# Fitting a nanobody to a DUF4242 protein

The starting design is a 118-residue nanobody that rests against a helix of a bacterial DUF4242 domain-containing protein. Its CDR1 and CDR2 loops cover the helical face, while CDR3 reaches into the neighbouring target loops.

Target: MPRYLIERTFPDGLNLPMNDIGATALGGIIMRNAEKGVTWVQSFVSPDKSKSFCIYDSPSPEAIRSTAQKNSLPVDKITEVRVLDPYFYR

Starting nanobody: QVQLQESGGGLVQPGGSLRLSCAASGSIDSIEIMGWYRQVPGKERELVATIATTGVLIFADSARGRFTISRGNAKNTVYLQMNNLKPEDTAVYYCWSFIGLGTFRETWGQGTQVTVSS

The two are predicted to dock like this:
């Protein structure tokens, strides 16, 4: 499965609550992604919460853009990436 | 850009039942979760029950086993069925929605009074 880095900008900040409501909202996003074969792997969020860097496994960048539209999530850039993990070299 | 309209509040005797309705209009496709909070004067609003687009339910401990929440058939309507009502359930009940897509913000209705007289 190809892996992608998705860069996103949130002008008003990423204000996902750290509680059951936030977890439930994320569940909806994950479910809609899965309908297109898109799997969320991990995200990194800037300290001011204005930017995110999301790692997804997806059949294509088009699937990522489709799910982002369904989830109303911004997409600045999609870059195909490969894993470079120190444990691969041990 | 989501508006919420509550209905169904009123006066009921202890042990009675009441059904609250909430209809959403506007940008309803952005709603991730809908539900109900309540507020007793002098206290913070507290969660009562919510239902997500995924079907996931959240209940306050005080509501568990006595209240049920469901969605309407064709419209963006949520119902709170309240059974075995007690005087401590007296509060203003607010319909609430969470727009989890793109904005992560809440929208509130105007509230409907529920009074359980003893």
């Amino acid at each position: 499965m190809p892996r992608y880095l998705i860069e996103r900008t949130f002008p008003d900040g990423l204000n996902l609550p750290m509680n059951d409501i936030g977890a439930t909202a994320l569940g909806g996003i994950i479910m809609r992604n899965a309908e297109k074969g898109v799997t969320w792997v991990q995200s990194f969020v800037s300290p001011d919460k204005s930017k995110s860097f999301c790692i997804y496994d997806s059949p294509s960048p088009e699937a990522i853009r489709s799910t982002a539209q369904k989830n109303s999530l911004p997409v600045d850039k999609i870059t195909e990436v490969r894993v470079l993990d120190p444990y691969f070299y041990r | 850009q989501v508006q919420l309209q509550e209905s169904g509040g009123g006066l009921v005797q202890p042990g009675g039942s009441l059904r609250l309705s909430c209809a959403a209009s506007g940008s309803i496709d952005s709603i991730e979760i809908m539900g109900w909070y309540r507020q007793v004067p002098g206290k913070e609003r507290e969660l009562v029950a919510t239902i997500a687009t995924t079907g996931v339910l959240i209940f306050a401990d005080s509501a568990r086993g006595r209240f049920t929440i469901s969605r309407g058939n064709a419209k963006n309507t949520v119902y709170l069925q309240m059974n075995n009502l007690k005087p401590e359930d007296t509060a203003v009940y607010y319909c609430w929605s969470f727009i989890g897509l793109g904005t992560f913000r809440e929208t509130w209705g105007q509230g409907t009074q529920v009074t359980v007289s003893s």

Numbering runs sequentially along each chain, without an antibody scheme. All structures here are computed, and every statement about binding rests on a prediction, not a measurement. Substitutions always refer to the nanobody, and each mutant is built on and compared with the best design so far.

## The helical face

Problem: What does D29->S/E32->L/F98->L do? Binder D29 has no steady contact, E32 touches target A25 and forms a salt bridge with R32, and F98 lies against target P17, I21 and A25.

Solution: The predicted loss is large, and the mutant is dropped. No reliable pose emerges, so there are no new contacts to read and no single substitution to blame.

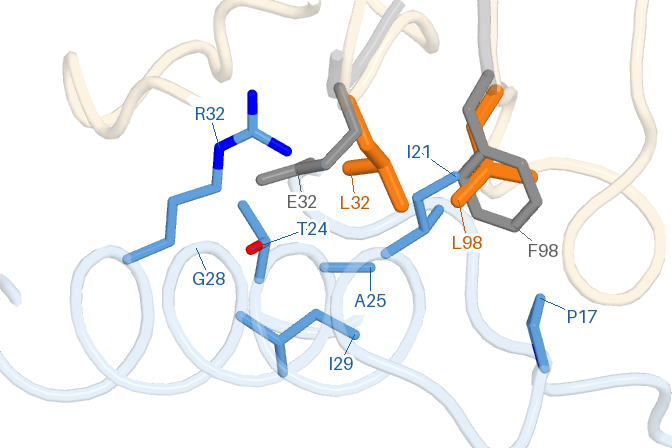
E32->L and F98->L near target P17, I21, A25 and R32, with old side chains gray, new ones orange and target residues blue. Here and below, any dashes link polar atoms that lie close in one sampled model; a bond that most other predictions lack is treated as absent in the text.

Problem: How about E32->L/T53->I/T103->N? E32 holds that salt bridge, T53 only grazes target R32, and T103 has no steady partner.

Solution: The combination is expected to help, and all three carry forward. L32 meets target A25 and I29, while I53 covers target G28, M31 and R32. N103 touches target F10 and L14 and hydrogen-bonds to the backbone of G13 and N15. Added nonpolar packing and hydrogen bonds may outweigh the lost salt bridge, though the credit cannot be divided.

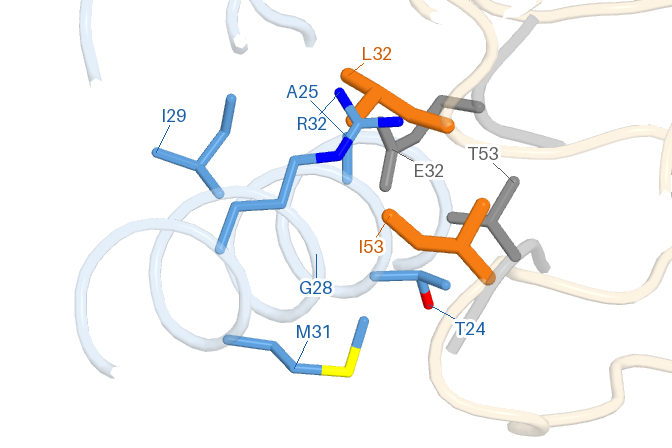
E32->L and T53->I beside target A25, G28, I29, M31 and R32.

## CDR3 and the target loops

Problem: What happens with G100->L? The glycine makes a backbone hydrogen bond to target S72.

Solution: A predicted gain makes this the best design so far. The hydrogen bond goes, but leucine reaches target I29, N71 and L73, probably covering nonpolar surface that glycine leaves bare.

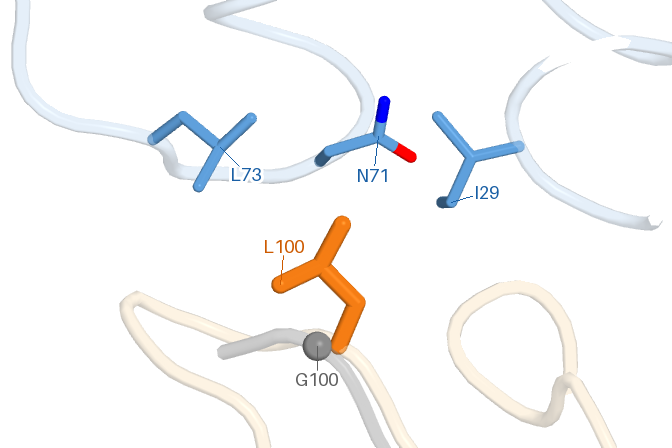
G100->L with target I29, N71 and L73.

Problem: And F104->V? The ring lies along target L14, N15 and L16, and its backbone hydrogen-bonds to N15.

Solution: This is expected to hurt, so F104 stays. Valine keeps the bond and the contact with target N15 but loses both leucines, apparently lacking the ring's reach.

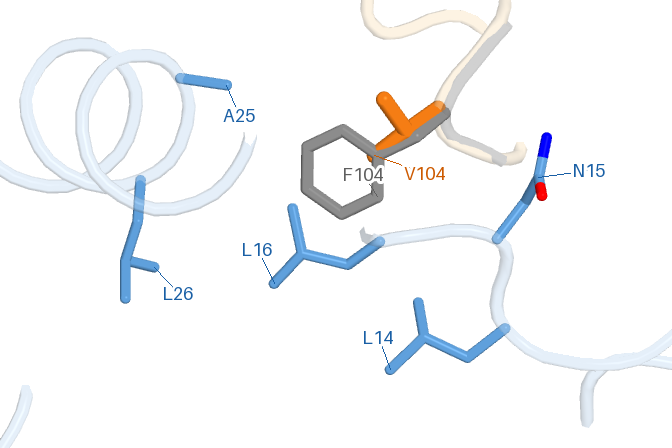
F104->V with target L14, N15 and L16.

Problem: What does a hydroxyl change in F98->Y? F98 sits against target P17, I21 and A25.

Solution: The result is a predicted loss, and F98 remains. Tyrosine gains a hydrogen bond to the backbone of target N15 but loses P17. The bond may not repay the cost of fitting a polar group into a largely nonpolar site.

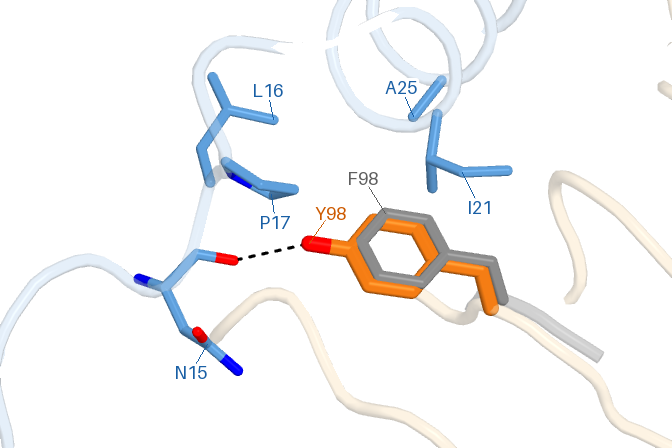
F98->Y with target N15, P17, I21 and A25.

Problem: How does L100->N fare? Leucine touches target I29, N71 and L73.

Solution: It is expected to hurt badly and is set aside. Asparagine hydrogen-bonds with target N71 and S72 and still touches L73, but loses I29. An amide is probably a poor cover for this greasy patch.

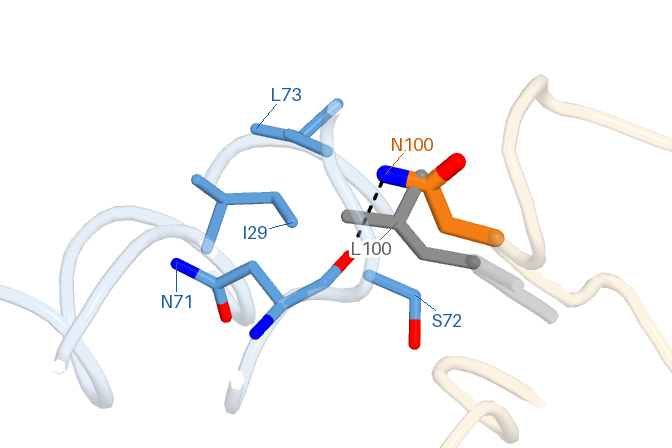
L100->N with target I29, N71, S72 and L73.

Problem: What about L100->M, replacing the same leucine against target I29, N71 and L73?

Solution: Methionine brings a predicted gain and is carried forward. It settles against target S72 and L73. The contacts alone do not explain the gain, though a flexible, unbranched nonpolar chain may fit more comfortably.

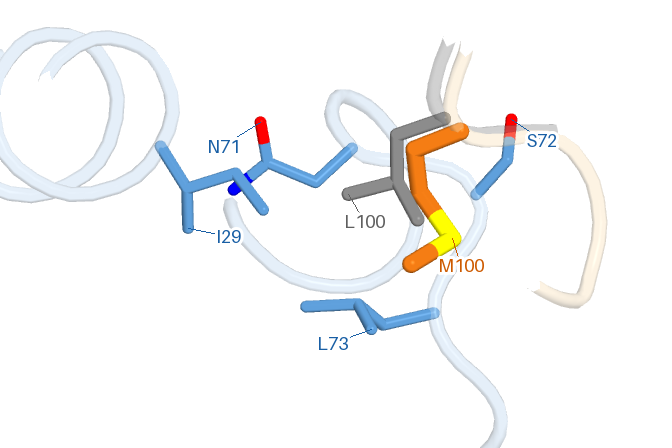
L100->M with target I29, N71, S72 and L73.

Problem: What follows from F104->S? The ring now touches target A25 and I29 as well as L14, N15 and L16.

Solution: A large predicted loss rules it out. Serine holds no steady contact, and binder G102 and N103 lose their hydrogen bonds to target S72 and G13. Together with the valine result, this suggests that the ring anchors CDR3.

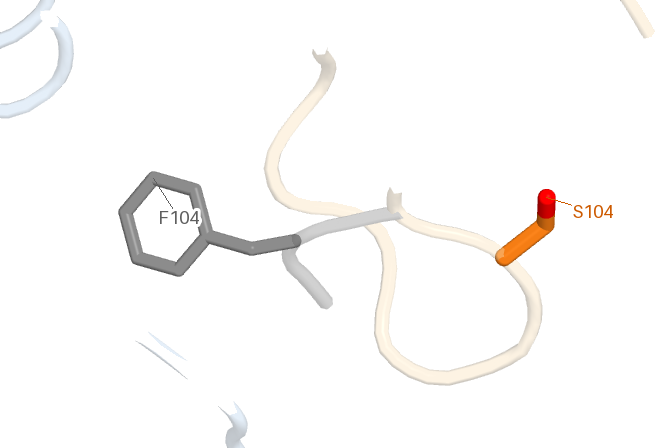
F104->S, with the old binder laid onto the new pose and no target residue near enough to draw.

## CDR1 along the helix

Problem: Does side-chain shape matter in I33->L? Isoleucine contacts target I21, T24 and A25.

Solution: Predicted binding is about unchanged, and I33 stays. Leucine loses target I21 but keeps T24 and A25, which seems to be enough.

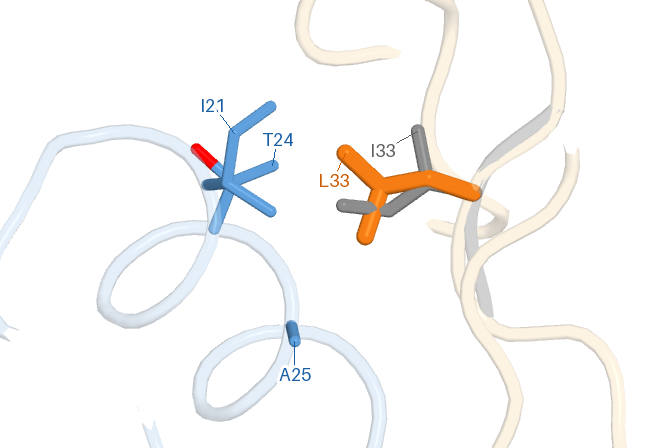
I33->L with target I21, T24 and A25.

Problem: What is the effect of L32->T? Leucine spans target A25, G28 and I29.

Solution: Threonine is expected to hurt and is not kept. It reaches only target A25. Small alanine and glycine leave room on the helix, which a longer nonpolar side chain probably fills better.

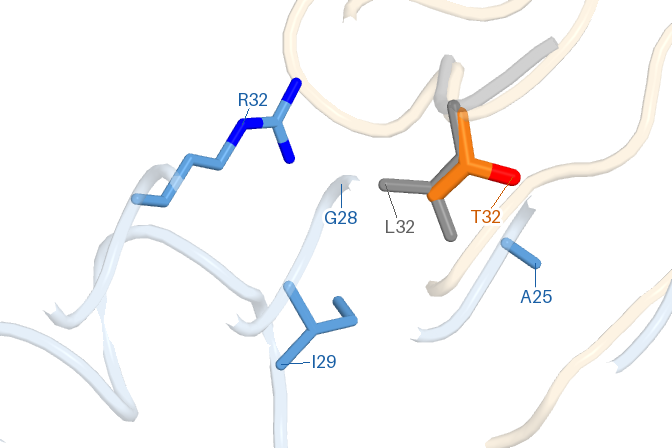
L32->T with target A25, G28, I29 and R32.

## Polar contacts around the interface

Problem: What comes of D29->E/I58->F/N103->G? D29 has a backbone hydrogen bond with target R32, and I58 touches target D20. N103 contacts target F10 and bonds to the backbone of G13 and N15.

Solution: Together they give a predicted loss, and none is kept. E29 preserves its bond, F58 finds no steady partner, and G103 only brushes the target loop. The missing asparagine bonds are a plausible cause, but this mutant cannot isolate them.

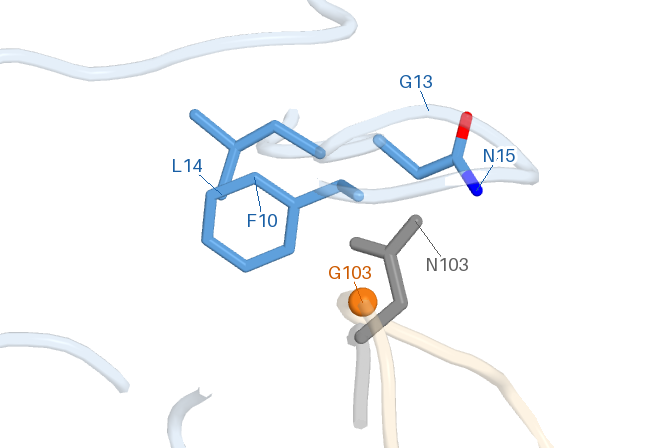
N103->G with target F10, G13, L14 and N15.

Problem: What does N103->V do alone, in place of the amide that bonds to target G13 and N15?

Solution: The predicted loss is large, so N103 stays. Valine merely skims target D12 and G13. It is close to asparagine in size, but its side chain cannot hydrogen-bond, which the exposed target backbone appears to require.

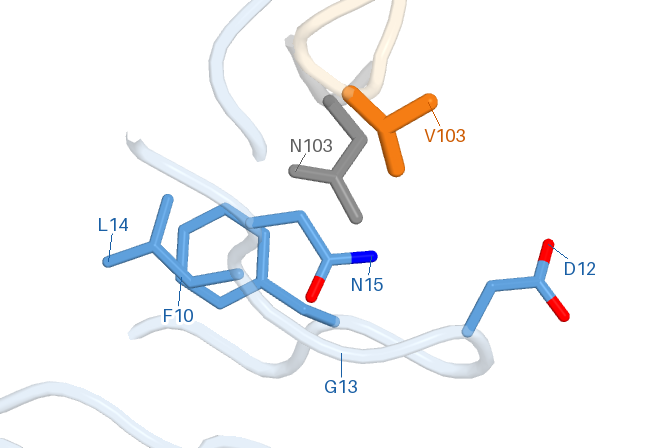
N103->V with target F10, D12, G13 and N15.

Problem: Does charge matter in D29->S? The aspartate's link to target R32 is a backbone hydrogen bond.

Solution: The prediction hardly moves, and D29 is retained. Serine keeps the same bond, so the negative charge seems dispensable.

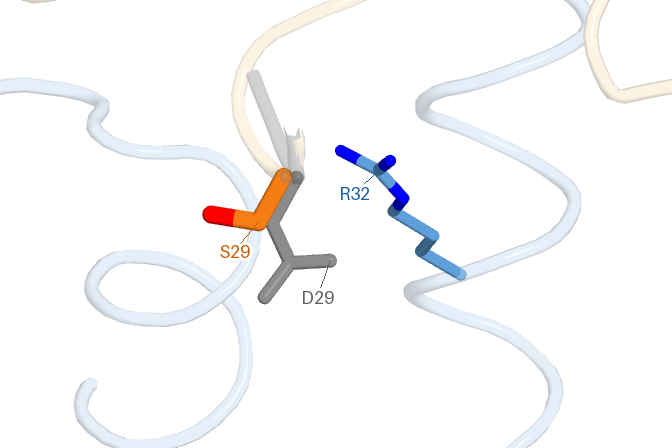
D29->S beside target R32.

## Packing across the CDRs

Problem: How does M100->P compare? Methionine rests on target S72 and L73.

Solution: Proline is expected to hurt greatly and is discarded. It touches target I29, N71 and L73, just as leucine does, so contacts do not explain the loss. Its rigid backbone may strain CDR3.

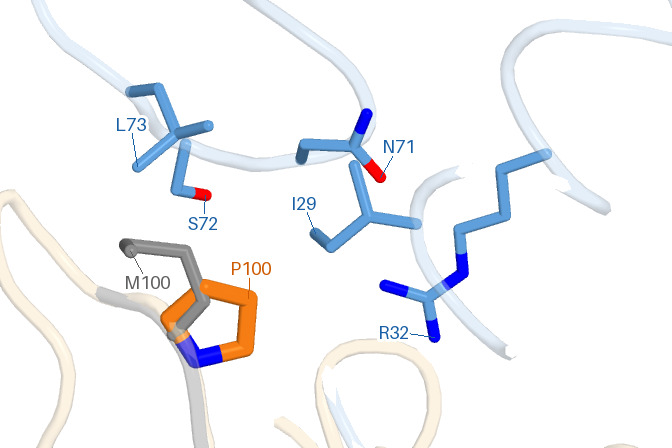
M100->P with target I29, N71, S72 and L73.

Problem: What about D29->F/L32->P/F98->Y? D29 bonds to target R32, L32 covers target A25, G28 and I29, and F98 meets target P17, I21 and A25.

Solution: This mutant shows a large predicted loss and is left behind. F29 barely reaches the target, P32 keeps only A25, and Y98 loses A25. Binder I31 also loses its backbone bond with target R32. Tyrosine is already unfavorable alone, and proline may distort CDR1, but their shares here are unknown.

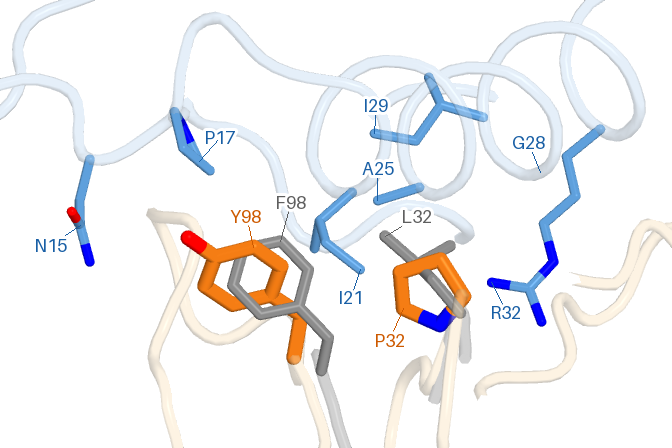
L32->P and F98->Y with target P17, I21, A25, G28 and I29.

Problem: What does V56->A change? Valine touches target T24.

Solution: Binding is predicted to stay much the same, and V56 remains. Alanine makes only glancing contact with target T24, suggesting that this packing contributes little.

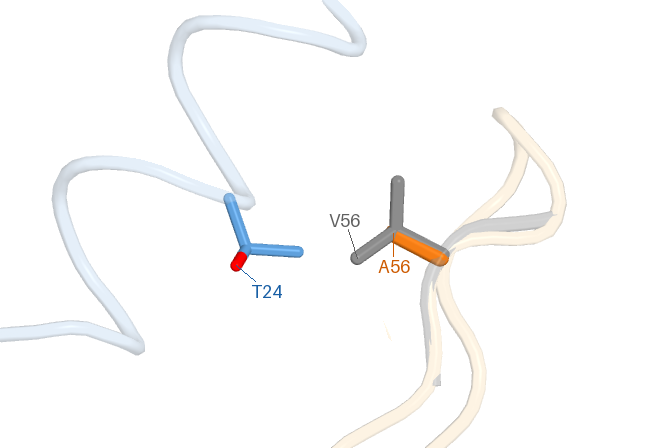
V56->A beside target T24.

## What the target wants

The best design overall carries E32->L/T53->I/G100->M/T103->N. Its modelled interface is confident, and its predicted gain over the start is large.

Final nanobody: QVQLQESGGGLVQPGGSLRLSCAASGSIDSILIMGWYRQVPGKERELVATIAITGVLIFADSARGRFTISRGNAKNTVYLQMNNLKPEDTAVYYCWSFIMLGNFRETWGQGTQVTVSS

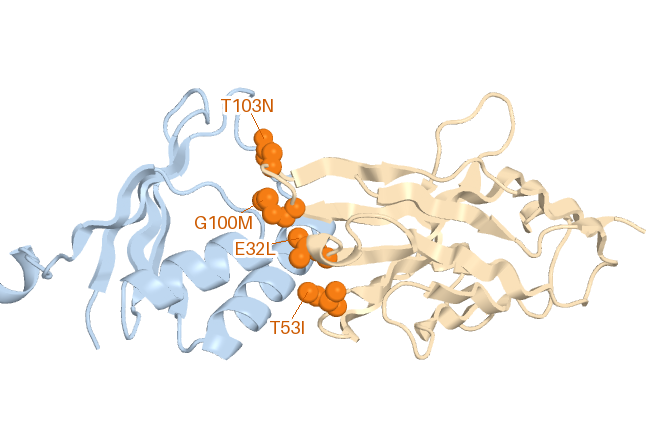
The final complex, with the target pale blue, the binder pale orange and side chains that differ from the start as orange spheres.

On the helical face, the predictions favor nonpolar cover: binder L32 over target A25, G28 and I29, and F98 against target P17, I21 and A25. Binder I53 extends that cover to target M31, although it is never tested alone.

At the target loops, they favor a flexible nonpolar side chain at binder position 100, with methionine ahead of leucine. They also favor asparagine at 103, bonding to the backbone of target G13 and N15, and a large ring at 104 along target L14 to L16. Binder positions 29, 33 and 56 tolerate serine, leucine and alanine respectively.

The predictions argue against shrinking binder F104 or L32, removing the amide at 103, placing asparagine or proline at 100, and adding a hydroxyl at 98. A new hydrogen bond is not enough by itself: in these models, polar groups suit the exposed backbone near binder 103, while the nonpolar patches favor nonpolar partners.